Reshaping a minibinder against an RNase A-like domain

The starting design is a helical minibinder of 90 residues, modelled against an RNase A-like domain-containing protein from Burkholderiaceae, possibly just one domain of it. Every structure and binding effect described here comes from computation, and none from laboratory measurement.

Target sequence: MSSFTNLERAEWAISEVMRAHTTQIRKWAECSGSGGPLTLTQRVASDVGYGIARQTGKMTRMNEVVVVLKYQTYNGMPYYILTAYVG

Starting design: DESIVVQIVVFFRYVLEQSEEVTEELLDAIRNFIIFRLGEVGDKRIFKKVIKRLKERQPPQVKKNPKLFKRFMKQLRKYLREVYGEDEDD

The binder's first helix lies along a target helix running through Leu7, Glu11, Met18 and Thr22, and also reaches the target strand bearing Tyr79, Tyr80 and Ile81. Its second helix meets that strand and the loop around target Asn75 and Met77. Binder Glu17 forms a salt bridge with target Arg19, while binder Arg53 and Arg57 pair with glutamates on the target helix.

Each candidate makes its replacements in the best design so far and is compared with it.

1. Q: Binder Glu2, in the first helix, only grazes target Leu7. Could you tell me whether p.Glu2Ile is likely to hurt the interaction? A: No, predicted binding stays about the same, and the replacement is not kept. Ile2 nestles against target Phe4, Ile14 and Ala84 and makes a backbone hydrogen bond with Ala84. Binder Asp1 gains a hydrogen bond to target Thr83, but binder Arg57 loses its salt bridge to target Glu8. New contacts need not add up to a better design.

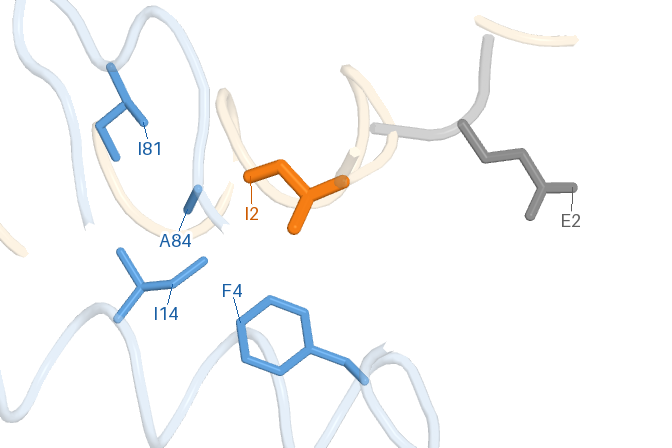
p.Glu2Ile near target Phe4, Ile14 and Ala84, with the old binder overlaid on the new pose; in all close-ups the old side chain is gray, the new one orange and target residues blue. Here and below, any dashes link polar atoms that lie close in one sampled model; only those that persist from model to model count as bonds in the text.

2. Q: Binder Glu17 pairs with target Arg19, and binder Phe33, in the second helix, rests on target Tyr74 and Tyr80. Say we engineer in p.Glu17Met/p.Phe33Tyr: gain, loss or no real change? A: No real change is predicted, so neither is kept. Met17 finds no lasting partner, and Tyr33 retains only target Tyr80. Binder Asn32 also leaves target Asn75. The Arg19 salt bridge seems dispensable, though its loss may be offset because binder Arg13 no longer sits near that like charge.

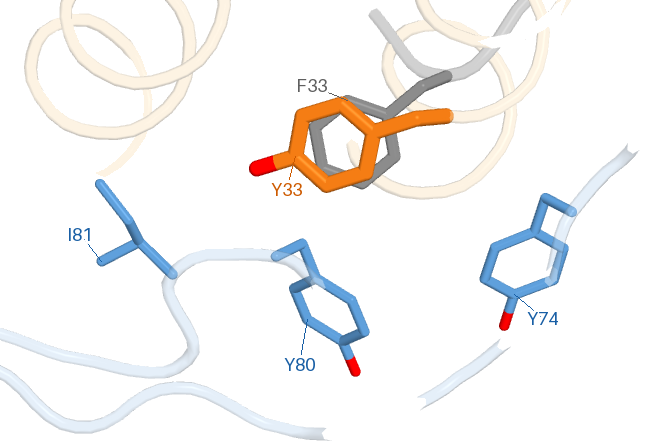
p.Phe33Tyr with target Tyr74, Tyr80 and Ile81.

3. Q: Binder Val6, in the first helix, lies against target Leu7, Ala10 and Glu11, and binder Ala29, in the second, against target Met77. Does p.Val6Ile/p.Ala29Asn render the binder less effective? A: No, it is modelled as about equally effective, and the starting design stays. Ile6 touches the same residues as valine, while Asn29 merely brushes target Asn75 and Met77. The slightly longer hydrocarbon at position 6 apparently fits without adding anything useful.

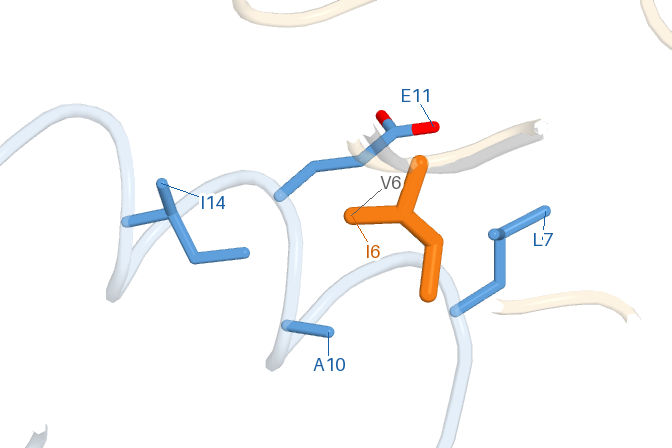
p.Val6Ile with target Leu7, Ala10, Glu11 and Ile14.

4. Q: Binder Tyr14, in the first helix, leans on target Met18 and hydrogen-bonds to target Thr22. Is the effect of p.Tyr14Arg on affinity enhancing, neutral or detrimental? A: Strongly detrimental in the prediction, and it is dropped. The binder no longer has a reliable placement, so new contacts cannot be read. Arginine probably fails to match the ring's broad contact with methionine, and it would bring positive charge near target Arg19.

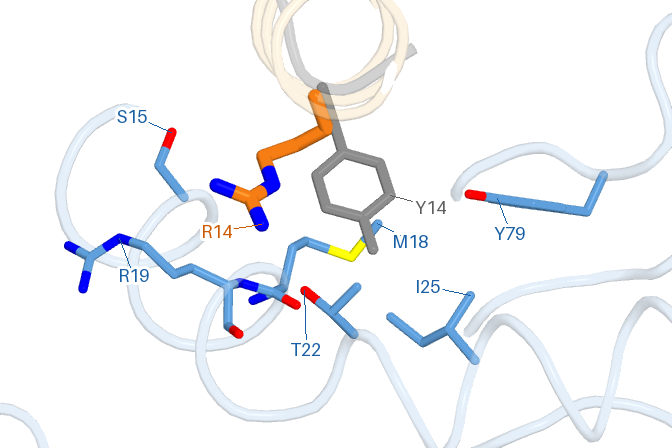
p.Tyr14Arg with target Met18, Arg19, Thr22 and Ile25.

5. Q: Binder Arg57, in a loop, forms salt bridges with target Glu8 and Glu11. Is p.Arg57Met an upgrade over the best design so far? A: No, it is a sideways move for predicted binding and is not adopted. Met57 makes no persistent contact with the target. The lost salt bridges may be worth little, as is common for ion pairs that compete with water, and binder Arg53 still pairs with target Glu11.

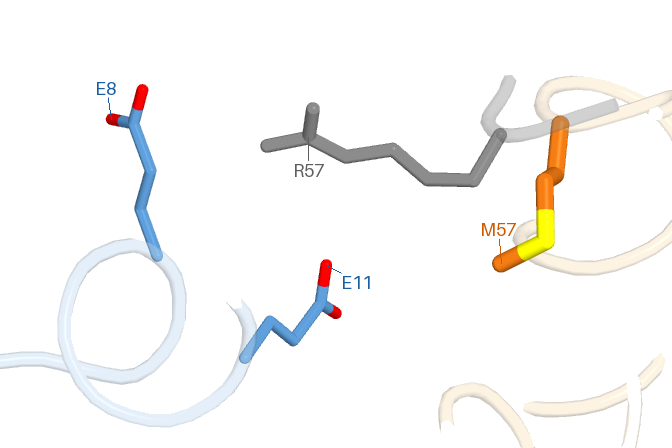
p.Arg57Met with target Glu8 and Glu11.

6. Q: In the binder's first helix, Gln7 touches target Ile81, and Val10 sits among target Glu11, Ile14 and Ile81. Is p.Gln7Tyr/p.Val10Phe likely to hurt the interaction? A: Yes, it is predicted to hurt badly, and both are discarded. No trustworthy model of the complex emerges. Aromatic rings may be too bulky where the binder fits between the target's helix and strand, but either replacement could be responsible.

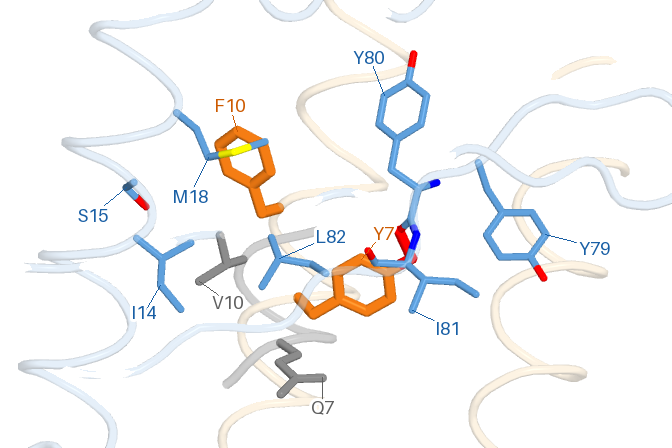
p.Gln7Tyr/p.Val10Phe with target Ile14, Met18, Tyr79 and Ile81.

7. Q: Binder Arg57 still bridges to target Glu8 and Glu11. Say we put in p.Arg57Leu: gain, loss or no real change? A: No real change in computed binding, so arginine stays. Like methionine, leucine settles on no target residue. This strengthens the inference that the charge at this loop position contributes little.

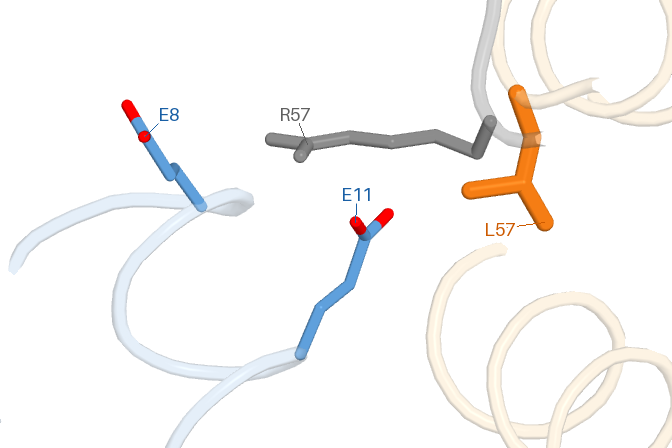
p.Arg57Leu with target Glu8 and Glu11.

8. Q: Binder Arg13 hydrogen-bonds to target Ser15 and lies near the like-charged target Arg19, while binder Tyr14 engages target Met18 and Thr22. Does p.Arg13Trp/p.Tyr14Leu render the binder less effective? A: Yes, far less effective by prediction, and the pair is set aside. The binder's position becomes uncertain. Leucine lacks both the ring and the hydroxyl of tyrosine, so the result fits a need for Tyr14, although the bulky tryptophan could also be at fault.

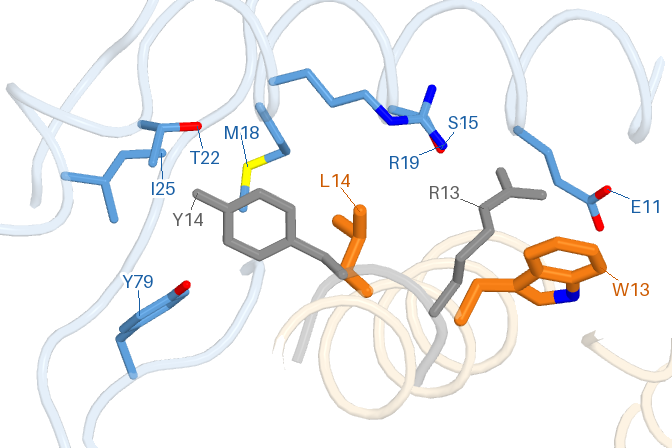
p.Arg13Trp/p.Tyr14Leu with target Ser15, Met18, Arg19 and Thr22.

9. Q: Binder Val6 contacts target Leu7, Ala10 and Glu11, and binder Glu17 pairs with target Arg19. How would you classify p.Val6Ile/p.Glu17Lys: enhancing, neutral or detrimental? A: Detrimental to predicted affinity, so the starting design remains. The model offers no dependable binding arrangement. Since Ile6 is tolerated in candidate 3, suspicion falls on Lys17, which would turn attraction to target Arg19 into repulsion. That could explain why the neutral Met17 of candidate 2 is accepted, though lysine is not tested alone.

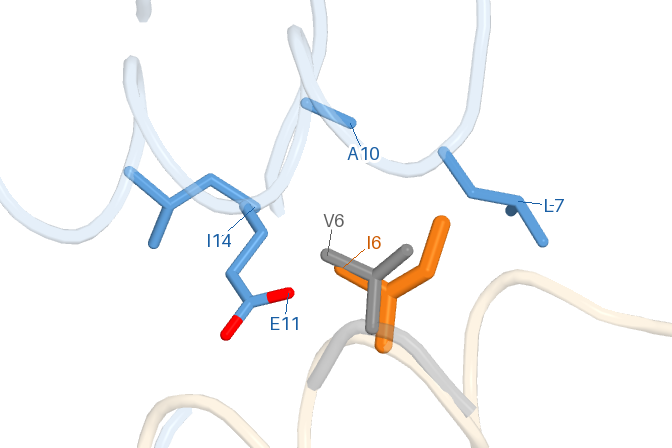
p.Val6Ile with target Leu7, Ala10, Glu11 and Ile14.

10. Q: Binder Val6 rests on target Leu7, Ala10 and Glu11. Is p.Val6Ala an upgrade over the best design so far? A: Yes, it is a predicted upgrade and becomes the new best. Ala6 keeps target Ala10 and Glu11, while binder Val5 takes over the contact with Leu7. Binder Ser3 gains a hydrogen bond to the backbone of target Ala84 and binder Gln7 reaches target Thr83, although binder Val10 leaves target Ile81. The smaller side chain probably lets this end of the helix settle more snugly.

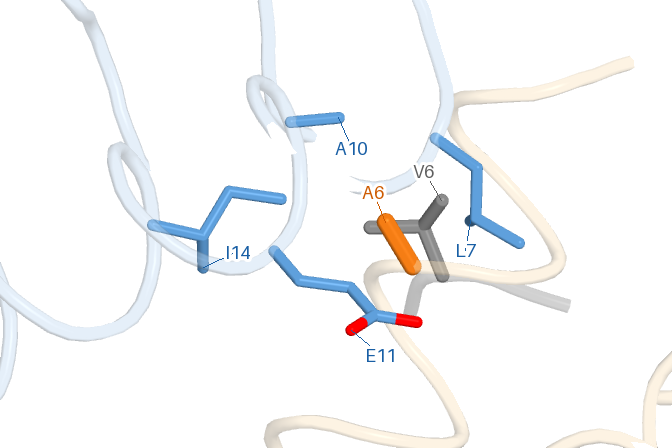
p.Val6Ala with target Leu7, Ala10, Glu11 and Ile14.

11. Q: Binder Ala6 now sits against target Ala10 and Glu11. Could you say whether p.Ala6Glu is likely to hurt the interaction? A: Yes, the predicted damage is large, and alanine stays. The complex cannot be modelled with any certainty. Glutamate would push a negative charge into a close-fitting spot beside target Glu11, likely causing repulsion as well as a cost for shedding water.

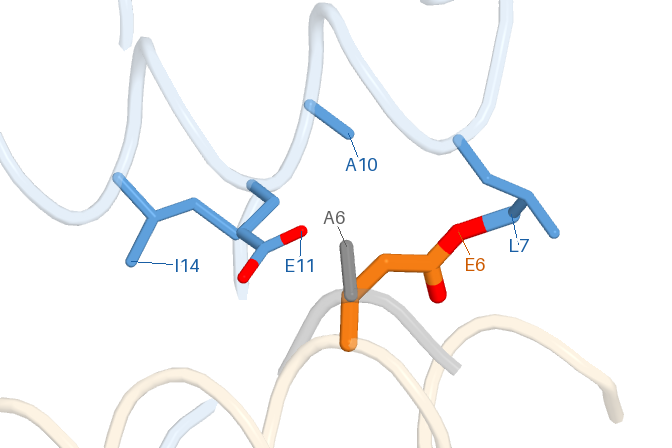
p.Ala6Glu with target Leu7, Ala10, Glu11 and Ile14.

12. Q: Binder Phe36, in the second helix, has no stable target contact in the best design so far. Say we introduce p.Phe36Tyr: gain, loss or no real change? A: No real change is expected, and it is not carried forward. Tyr36 rests against target Tyr74, as phenylalanine does in the starting design. This contact between rings may be too peripheral to matter much.

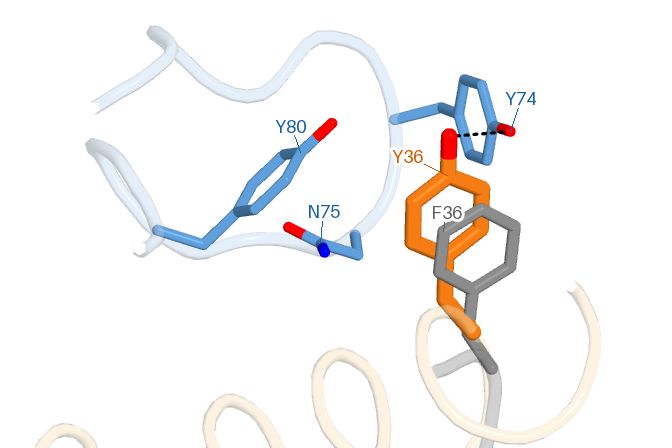
p.Phe36Tyr with target Tyr74, Asn75 and Tyr80.

13. Q: Binder Ala6 touches target Ala10 and Glu11, and binder Phe33 lies on target Tyr80. Does p.Ala6Asn/p.Phe33Leu render the binder less effective? A: Yes, much less effective as modelled, and neither is kept. Asn6 only skims target Leu7, Ala10, Glu11 and Ile14, and Leu33 trades target Tyr80 for Tyr74 and Tyr79. Binder Ser3 and Gln7 lose their hold on target Ala84, and binder Val5 leaves target Leu7. Polar asparagine plausibly unseats the start of the helix, but Leu33 may share the blame.

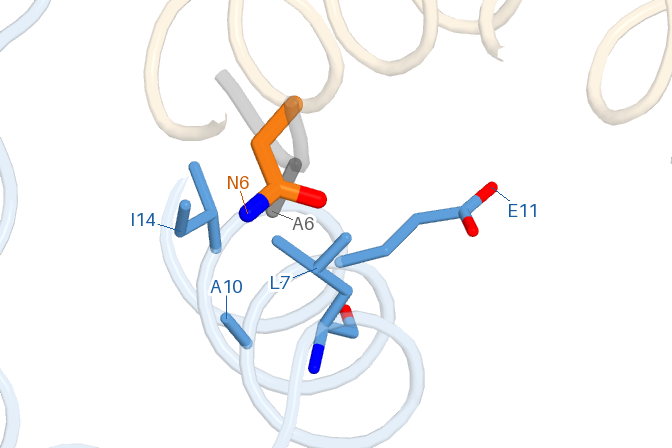
p.Ala6Asn with target Leu7, Ala10, Glu11 and Ile14.

14. Q: Binder Val5 lies against target Leu7, and binder Ala6 against target Ala10 and Glu11. Would you class p.Val5His/p.Ala6Lys as enhancing, neutral or detrimental? A: Severely detrimental to computed affinity, and both are dropped. No convincing docked structure results. Lysine might seem a good partner for target Glu11, but a long, charged side chain probably suits this snug site poorly whatever its sign. Replacing the nonpolar Val5 may also contribute.

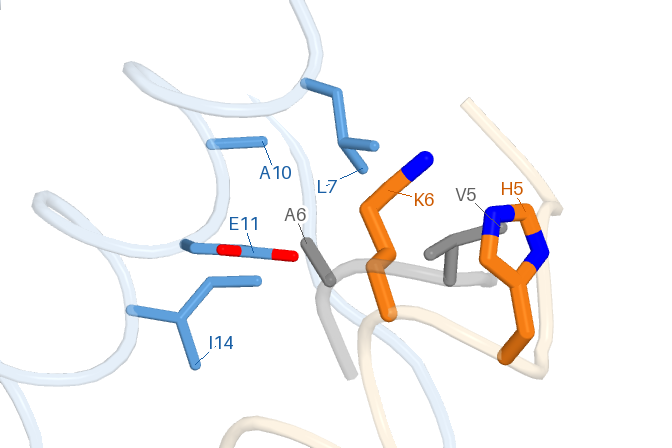
p.Val5His/p.Ala6Lys with target Leu7, Ala10, Glu11 and Ile14.

15. Q: Binder Glu2 makes only glancing contact with target Leu7, and binder Gly39, in the second helix, has no regular target partner. Is p.Glu2Tyr/p.Gly39Ser an upgrade? A: Yes, predicted binding improves, and both replacements are carried forward. Tyr2 lies across target Thr5, Asn6 and Leu7, while Ser39 remains out of steady contact. The ring may help by covering the start of the target helix, which Ile2 in candidate 1 does not do. Serine could also steady the binder's helix relative to glycine, so the credit cannot be divided.

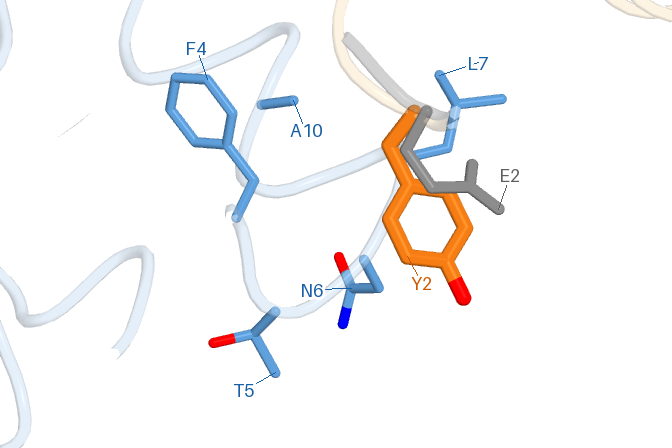
p.Glu2Tyr with target Phe4, Thr5, Asn6 and Leu7.

16. Q: Binder Phe33 rests on target Tyr80. Could you tell me whether p.Phe33Met is likely to hurt the interaction? A: No, it is predicted to help, and this becomes the best design so far. Met33 keeps target Tyr80 and adds Asn75 and Met77. Binder Ala29 now meets target Gly76, and binder Phe36 meets target Tyr80. Flexible, unbranched methionine probably follows the contour between loop and strand better than a rigid ring or branched leucine can.

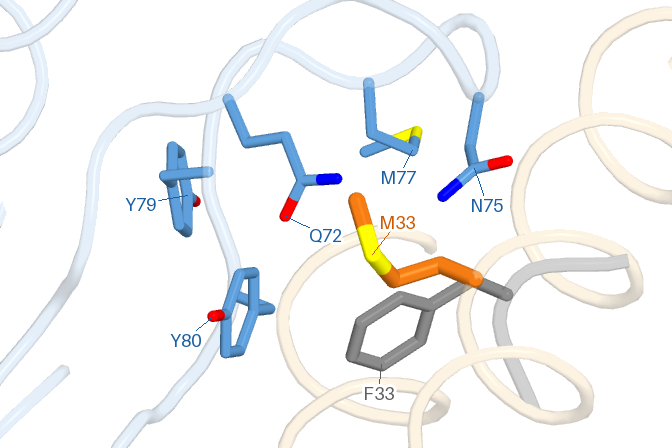
p.Phe33Met with target Asn75, Met77, Tyr79 and Tyr80.

17. Q: Binder Tyr14 now covers target Met18 and Ile25 and hydrogen-bonds to target Thr22. Say we make p.Tyr14Asn: gain, loss or no real change? A: A predicted loss, so tyrosine stays. Asn14 hydrogen-bonds to target Tyr79 instead. Binder Val9 and Val10 pick up target Glu11 and Ile81 respectively, while binder Ala29 leaves target Gly76. These gains apparently cannot replace a ring that spans a nonpolar patch and delivers a hydroxyl to Thr22.

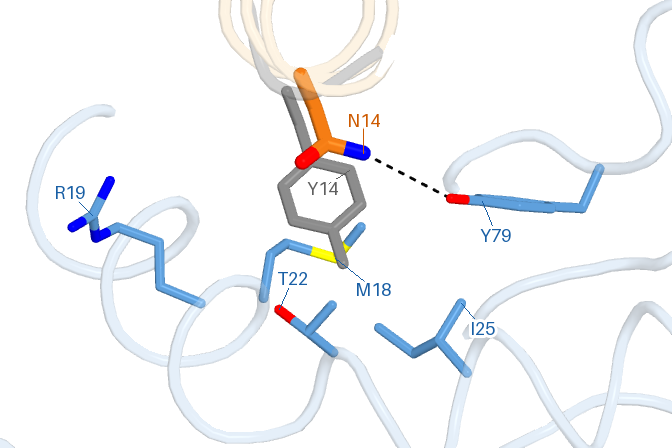
p.Tyr14Asn with target Met18, Thr22, Ile25 and Tyr79.

18. Q: Binder Gln7 lies along target Ile81, Thr83 and Ala84, and binder Ala29 touches target Gly76 and Met77. Does p.Gln7Leu/p.Ala29Ile render the binder less effective? A: No, it is predicted to be about equally effective, and neither is adopted. Leu7 retains target Ile81 and Thr83, and Ile29 retains target Met77. Binder Val10 and Phe11 gain contact with Ile81, but binder Tyr2 leaves target Thr5, and binder Ser3 loses target Phe4 and its hydrogen bond to Ala84. The gains and losses seem to cancel.

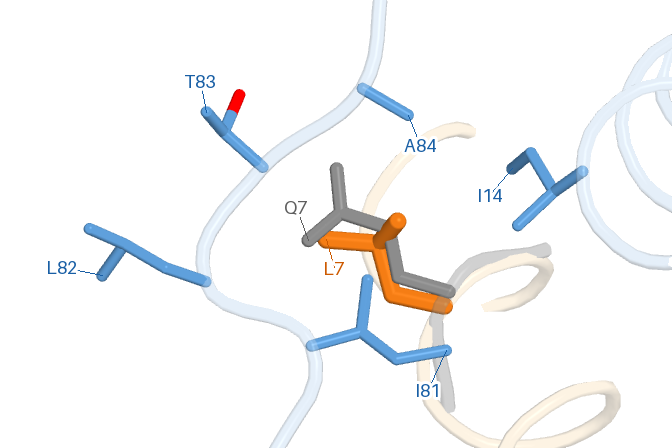
p.Gln7Leu with target Ile14, Ile81, Thr83 and Ala84.

The best design overall is candidate 16, carrying p.Glu2Tyr/p.Val6Ala/p.Phe33Met/p.Gly39Ser. It is predicted to bind far better than the starting design, and its interface is modelled with confidence.

Final design: DYSIVAQIVVFFRYVLEQSEEVTEELLDAIRNMIIFRLSEVGDKRIFKKVIKRLKERQPPQVKKNPKLFKRFMKQLRKYLREVYGEDEDD

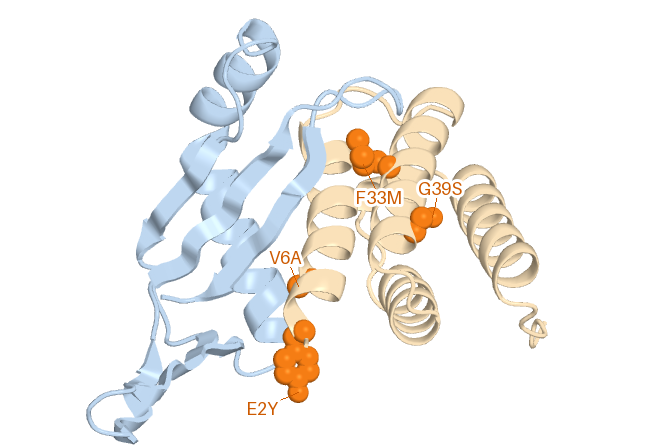
The whole final complex, with the target pale blue, the binder pale orange and side chains that differ from the start shown as orange spheres.

What does this target want from a binder? The predictions favor a first helix seated closely along the target's helix and strand. Binder position 6, facing target Ala10 and Glu11, does best with alanine and tolerates larger nonpolar residues. Position 14 favors tyrosine, with its ring on target Met18 and Ile25 and its hydroxyl at Thr22. In the second helix, position 33 favors flexible methionine against target Asn75, Met77 and Tyr80. Tyrosine at position 2, over target Thr5 to Leu7, is favored in combination with Ser39.

In the final model, binder Val10 and Phe11 supply further nonpolar contact, binder Ser3 and Arg37 hydrogen-bond to the backbone of the target strand, and binder Arg53 pairs with target Glu8 and Glu11, though none of these is varied alone. The salt bridges from binder positions 17 and 57 appear optional.

The predictions argue against losing Tyr14 or placing a charged or polar side chain at position 6. On the less certain evidence of paired replacements, they also discourage aromatic rings at positions 7 and 10 together, and a positive charge at position 17 facing target Arg19.